Mutations in a minibinder against bacterial RidA

The starting design was a helical minibinder of 80 residues, set against surface loops of the bacterial enamine deaminase RidA, which clears reactive enamine intermediates.

Target sequence: MRRRSIVVPGLEHGSNPIPAASRRGPLLATGGVRGVDRESGVLPADVGEQVRHAFANLRAVVEAGGGTVEDVVHVTVFAAADVRAPVNEEWVRMFPDAGSRPARHLLRQELPGGMLVQLEALAFVMEDRESDG

Starting design: GLIELIDEVEKNIDKYDKEQLKEKFKELMRKFNEYALDHDSPELREFNKLASKVAKDITAENLKKILKKIPKIIKEYLKQ

This is the structural model for those sequences.
């Protein structure tokens, strides 16, 4: 199967020629997913708002690739600030079943452009649909 | 591009209704983020604070504040 680039309006990487995610067969890998509010186009100054939007945007990228958040198996959290509490809040909201959560790794590092958090995920997507049949 | 959009908005800003102001603000922010993605500077952080406030109450007066700031930030980046 040919590798397919996934594009999500509002989550472009500036002038860089990279997609929001790439998928080949069942393997979907996102690029960096930042906490921009896609409705307004603004990157919020507040860390809680950035985290909330980052998780919403992760869902959008995975869905654009034909999956759901249930298909996510690993998330890396890059943090320029103390984001643990808001990340845990969104984590439990997105992955409420404790027996069925992705692996997670949080790393502190500087991030450009006012980002306080950035997500990166791997998903394993079985066929796009259960389809219709 | 972004500069043409700034010019368009400046020329017409007092004619826009509320929905047009929201749409132009969103378009400006999306195009600005494409330029700003690879940079971090004090000016960008202050701009994001202003933009967050404007997003909560979009008016012609508030959008004019955004329009005044964008060219200064873009000028810094375009020198690269």
């Amino acid at each position: 199967m040919r590798r397919r680039s996934i594009v999500v309006p509002g989550l472009e990487h500036g002038s860089n020629p990279i997609p929001a995610a790439s998928r080949r067969g069942p393997l979907l890998a996102t690029g960096g997913v930042r906490g921009v509010d896609r409705e307004s186009g603004v990157l919020p100054a507040d860390v809680g708002e950035q985290v909330r939007h980052a998780f919403a945007n992760l869902r959008a990228v995975v869905e654009a690739g034909g999956g759901t958040v249930e298909d996510v198996v690993h998330v890396t959290v890059f943090a320029a600030a103390d984001v643990r509490a808001p990340v845990n809040e969104e984590w439990v909201r997105m992955f409420p079943d404790a027996g069925s959560r992705p692996a997670r790794h949080l790393l502190r590092q500087e991030l450009p452009g006012g980002m306080l958090v950035q997500l990166e995920a791997l998903a394993f997507v079985m066929e796009d649909r259960e389809s219709d049949g | 591009g972004l500069i043409e959009l700034i010019d368009e908005v400046e020329k017409n800003i007092d004619k826009y209704d509320k929905e047009q102001l929201k749409e132009k603000f969103k378009e400006l922010m999306r195009k600005f983020n494409e330029y700003a993605l690879d940079h971090d500077s004090p000016e960008l952080r202050e701009f994001n604070k202003l933009a967050s406030k404007v997003a909560k109450d979009i008016t012609a007066e508030n959008l004019k504040k955004i329009l005044k700031k964008i060219p200064k930030i873009i000028k810094e980046y375009l020198k690269q």

Helix 2 supplied most of the interface. Its Phe25, Lys26, Met29, Arg30 and Asn33 lined the target loop from Arg38 to Val42, while Glu34, Leu37 and Asp38 reached the target's His13 to Asn16 stretch. The following binder loop met target Pro112 and Gly113, and helix 3 touched target Val42, Ala45 and Gly113.

All structures and outcomes here were computed, and none was measured. Each mutant was compared with its parent, the best design up to that point.

1. Asparagine in place of Asp40 and valine in place of Ala51 in the binder were expected to lower affinity for the target. Asp40 had rested on target Pro112, and Ala51 on target Val42. The mutant could not be placed reliably, and neither mutation could be blamed alone.

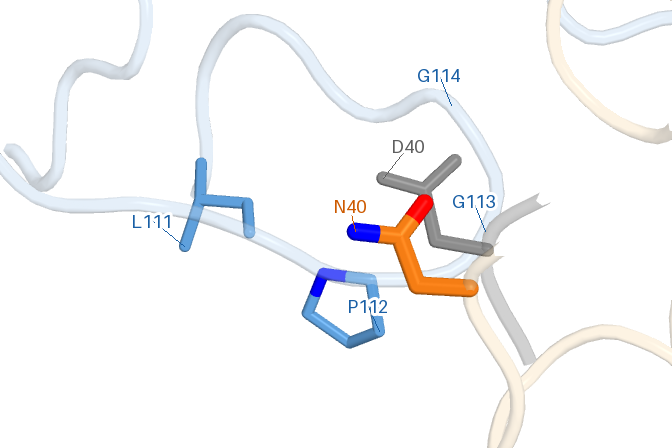
Asparagine (orange) in place of binder Asp40 (gray), with target Leu111 to Gly114 in blue. Each close-up shows one of several predicted models, with close polar atoms joined by dashes; the discussion ignores those that don't recur across predictions.

2. Per the model, histidine in place of Lys26 probably left recognition of the target intact. Histidine still lay against target Glu39 and Ser40 and added a hydrogen bond to the Glu39 backbone, but binder Asp40 lost its contact with target Pro112. The parent was kept.

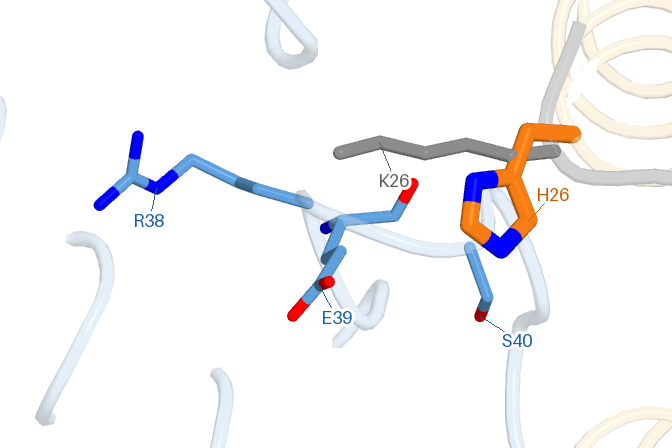
Histidine in place of binder Lys26, with target Arg38, Glu39 and Ser40.

3. The mutant with glutamate in place of Ser52 was predicted to bind about equally well. Glutamate preserved the hydrogen bond to the backbone of target Ala45 and also reached target Val42 and Pro44. The extra contact brought no evident benefit, and the mutation was dropped.

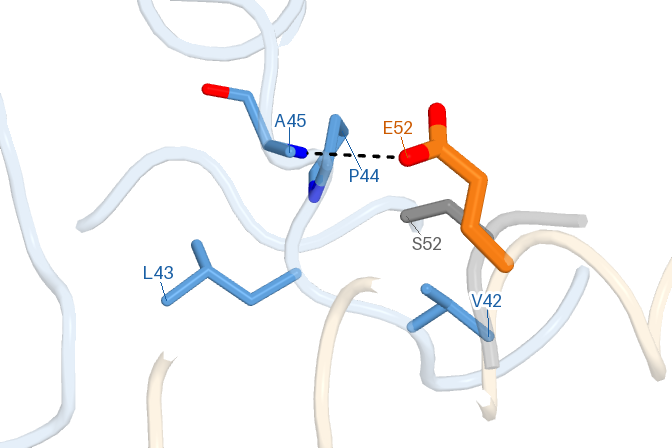
Glutamate in place of binder Ser52, with target Val42 to Ala45.

4. Glutamate in place of both Asp38 and Asp40 was expected to raise affinity. The longer side chains kept their charge, but a hydrogen bond to target Asn16 and packing against target Pro112, respectively, faded to glancing contacts. Binder Asn48 meanwhile met target Ala45, suggesting that the binder had settled differently. Both mutations were carried forward.

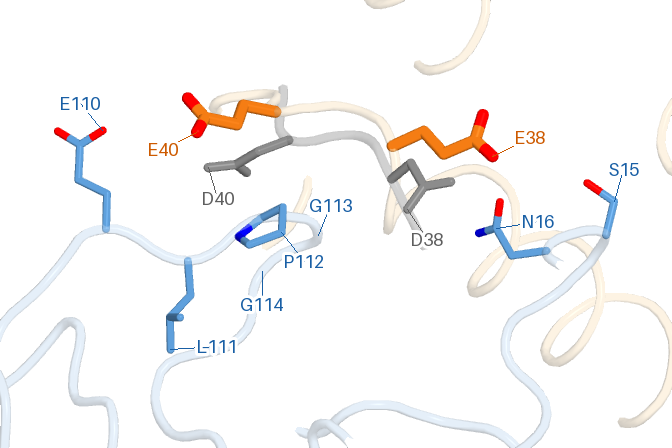
Glutamates in place of binder Asp38 and Asp40, with target Ser15, Asn16 and Glu110 to Gly114.

5. Per the model, phenylalanine in place of Leu37 with valine in place of Ala51 probably impaired recognition severely. The original residues had touched target Arg34 and Val42, respectively, and no dependable arrangement emerged for the mutant. Added bulk at either site may have crowded the interface.

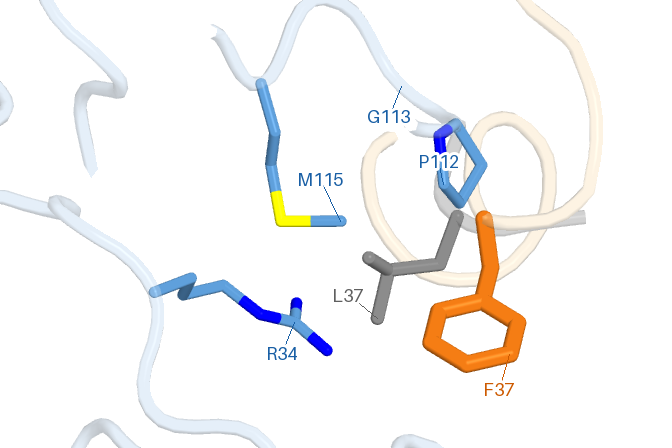
Phenylalanine in place of binder Leu37, with target Arg34, Pro112, Gly113 and Met115.

6. The mutant with asparagine in place of Met29 was predicted to bind better. Asparagine retained methionine's contacts with target Gly41 and Val42 and added a hydrogen bond to the backbone of target Ser40. Loops often expose backbone groups that an amide can pair with, which plausibly explained the gain. This mutant became the parent.

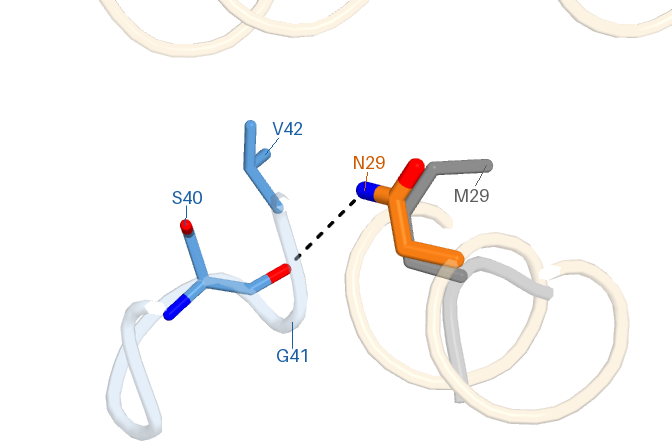
Asparagine in place of binder Met29, with target Ser40, Gly41 and Val42.

7. Proline in place of Leu37 was expected to lower affinity sharply. In this parent, leucine lay against target His13, whereas the mutant's position on the target was uncertain. Proline lacks the backbone hydrogen needed for helical bonding and may have distorted the end of helix 2.

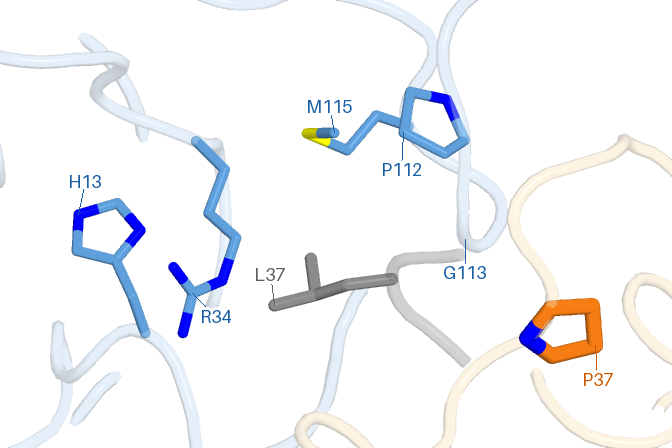
Proline in place of binder Leu37, overlaid on the parent's pose, with target His13, Arg34 and Pro112.

8. Per the model, methionine in place of Asn29 with aspartate in place of Glu38 probably impaired recognition. These reversions removed the hydrogen bond to target Ser40, which binder Lys26 also stopped touching. Asp38 only brushed target Ser15, where Glu38 had lacked a lasting partner. Mutant 6 pointed to position 29 as the likelier cause.

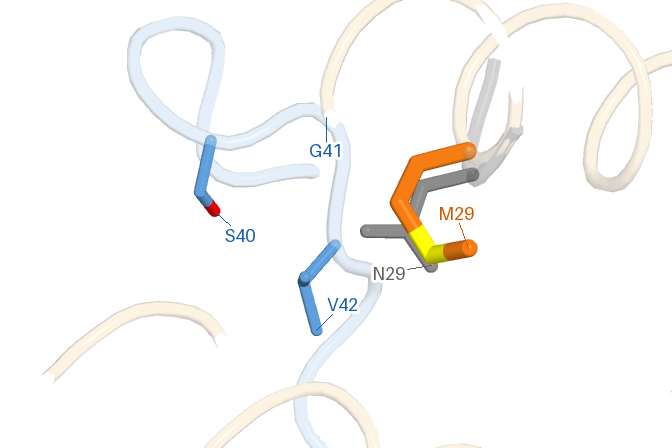
Methionine in place of binder Asn29, with target Ser40, Gly41 and Val42.

9. The mutant with histidine in place of Asn33 was predicted to bind worse. Asparagine had formed a hydrogen bond to the backbone of target Gly41, while histidine merely grazed target Leu43 and Gly113. The larger ring apparently could not reproduce the amide's geometry.

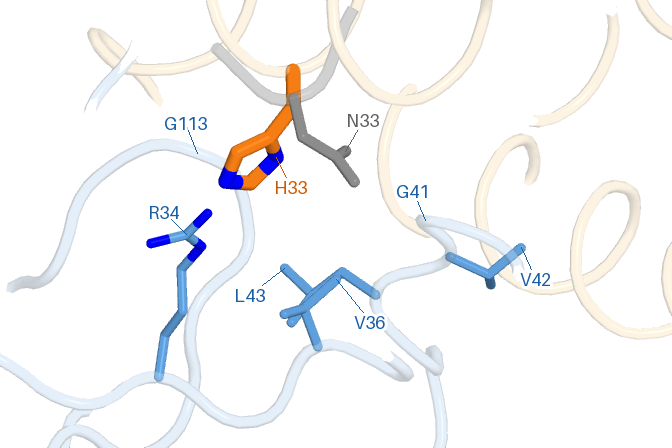
Histidine in place of binder Asn33, with target Gly41, Leu43 and Gly113.

10. Valine in place of Phe25 was expected to lower affinity greatly. The aromatic ring had rested against target Val42, and without it no convincing complex was found. Valine was probably too short to maintain that hydrophobic contact.

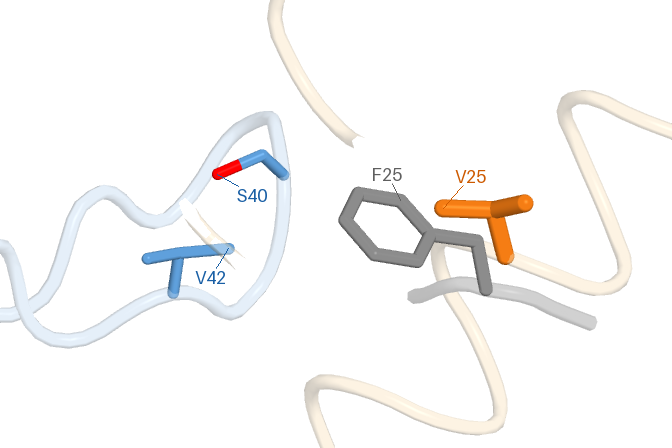
Valine in place of binder Phe25, with target Ser40 and Val42.

11. Per the model, leucine in place of Glu40 probably impaired recognition severely. Glutamate had only skimmed target Leu111 to Gly114, yet the mutant could not be positioned with confidence. Such light contacts did not explain the loss, though this binder loop may have favored an acidic residue.

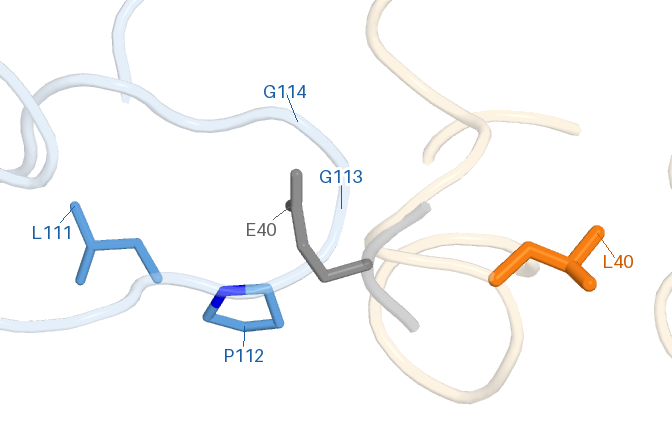
Leucine in place of binder Glu40, overlaid on the parent's pose, with target Leu111 to Gly114.

12. The mutant with lysine in place of Glu23 was predicted to bind better. Neither residue touched the target consistently from this helix 2 site, so contacts offered no explanation. The charge reversal may have acted at a distance, and it was carried forward.

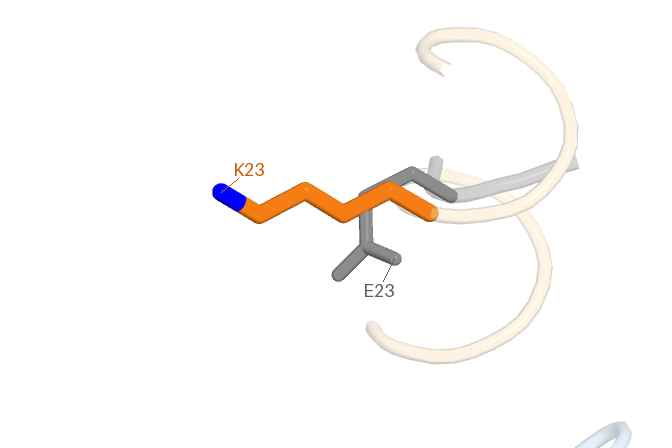
Lysine in place of binder Glu23, with no target residue close enough to draw.

13. Glutamine in place of Arg30 and alanine in place of Lys31 were expected to raise affinity. The parent's salt bridge from Arg30 to target Glu12 gave way to faint contacts with target Gly10, Glu12 and Gly41, while position 31 stayed unengaged. Binder Lys26 gained a hydrogen bond to the backbone of target Arg38, perhaps outweighing that loss. Both mutations entered the parent, their separate effects unknown.

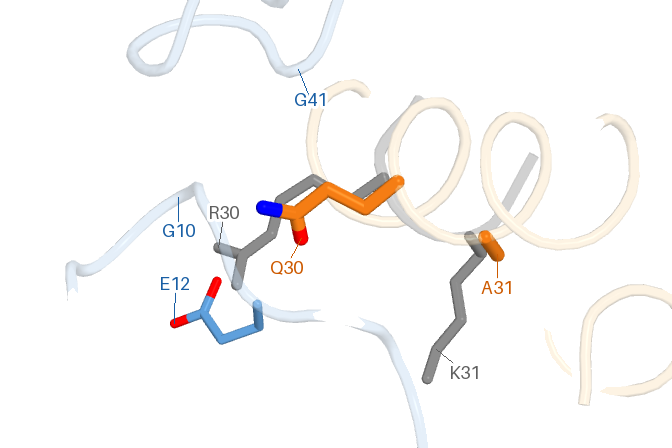
Glutamine and alanine in place of binder Arg30 and Lys31, with target Gly10, Glu12 and Gly41.

14. Per the model, serine in place of Lys79 probably left recognition intact. This site near the end of helix 4 lay outside the interface with either side chain. The parent was retained.

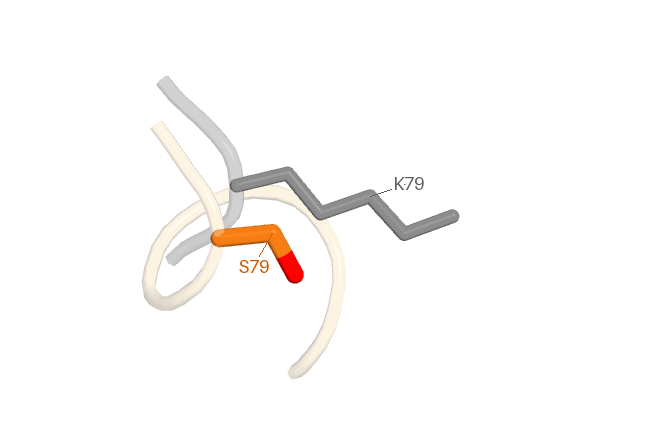
Serine in place of binder Lys79, with no target residue nearby.

15. The mutant with lysine in place of Ile3 was predicted to bind far worse. Neither residue engaged the target, so the cause was probably indirect. Isoleucine may have helped secure helix 1 within the binder's fold, a role poorly suited to a charged side chain.

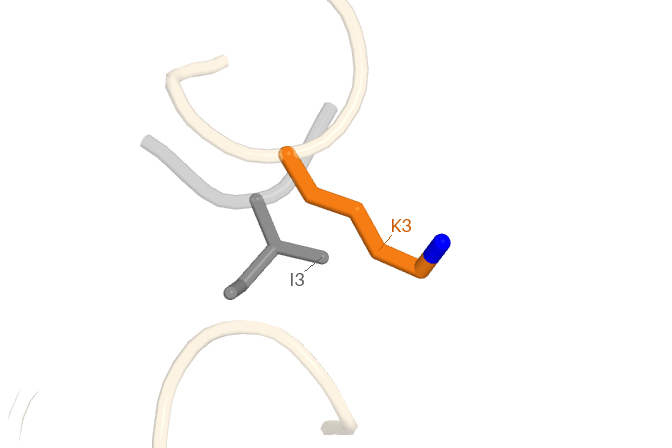
Lysine in place of binder Ile3, with no target residue in range.

16. Glutamate in place of Leu78 and serine in place of Lys79 were expected to lower affinity. Neither site had a stable target contact before or after, but binder Leu37 came away from target Pro112. Because the serine alone had been tolerated, suspicion fell on the glutamate, which may have loosened helix 4.

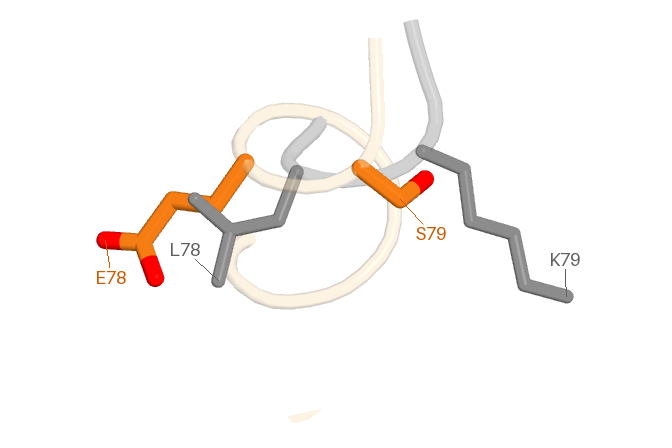
Glutamate and serine in place of binder Leu78 and Lys79, with the parent overlaid on the mutant's pose and no target residue nearby.

17. Per the model, glycine in place of Glu34 probably impaired recognition severely. Glutamate had lain against target His13 and Gly14 and formed a salt bridge with target Arg34, whereas glycine scarcely reached Gly14. Binder Leu37 shifted from target Pro112 to His13, and binder Lys26 and Asn48 lost their hydrogen bonds to the target backbone. Both the missing charge and a more flexible helix may have contributed.

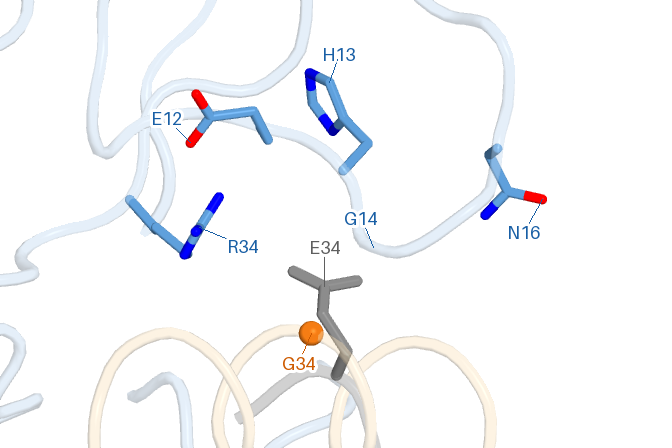
Glycine in place of binder Glu34, with target His13, Gly14 and Arg34.

The best design was mutant 13, predicted to bind far better than the starting design. It had acquired Lys23, Asn29, Gln30, Ala31, Glu38 and Glu40, and its interface was modelled with confidence.

Final design: GLIELIDEVEKNIDKYDKEQLKKKFKELNQAFNEYALEHESPELREFNKLASKVAKDITAENLKKILKKIPKIIKEYLKQ

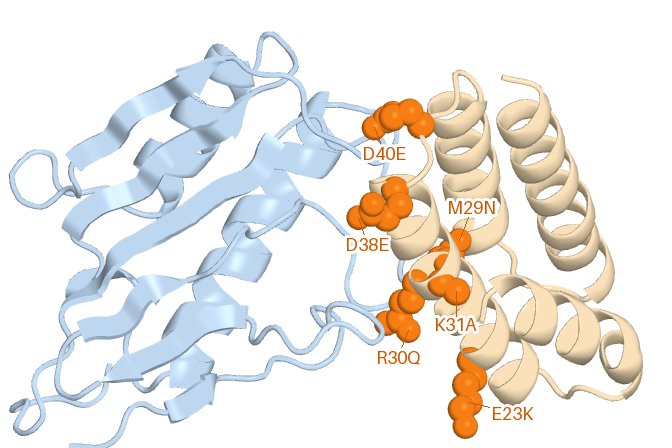
The final complex, with the target pale blue, the binder pale orange and side chains that differ from the start as orange spheres.

The predictions favored a binder that followed the target's Arg38 to Ala45 loop and offered polar partners to its backbone. Binder Lys26, Asn29, Asn33 and Asn48 formed hydrogen bonds to target Arg38, Ser40, Gly41 and Leu43, respectively. Compact amides suited positions 29 and 33, while position 26 tolerated histidine. A large aromatic residue at binder position 25 and a small alanine at 51 met target Val42. Beside this loop, the predictions favored an acid at binder position 34 opposite target Arg34, leucine at 37 near target Pro112, and the glutamate pair at 38 and 40. They also preferred lysine at 23 and the Gln30 and Ala31 pair, despite little direct contact.

The changes to avoid in the binder, on these predictions, were shrinking Phe25, putting glycine at 34 or proline at 37, making position 40 hydrophobic, and placing charge at Ile3 or probably Leu78. Valine at 51 appeared only in unfavorable double mutants, so it remained suspect but unproven.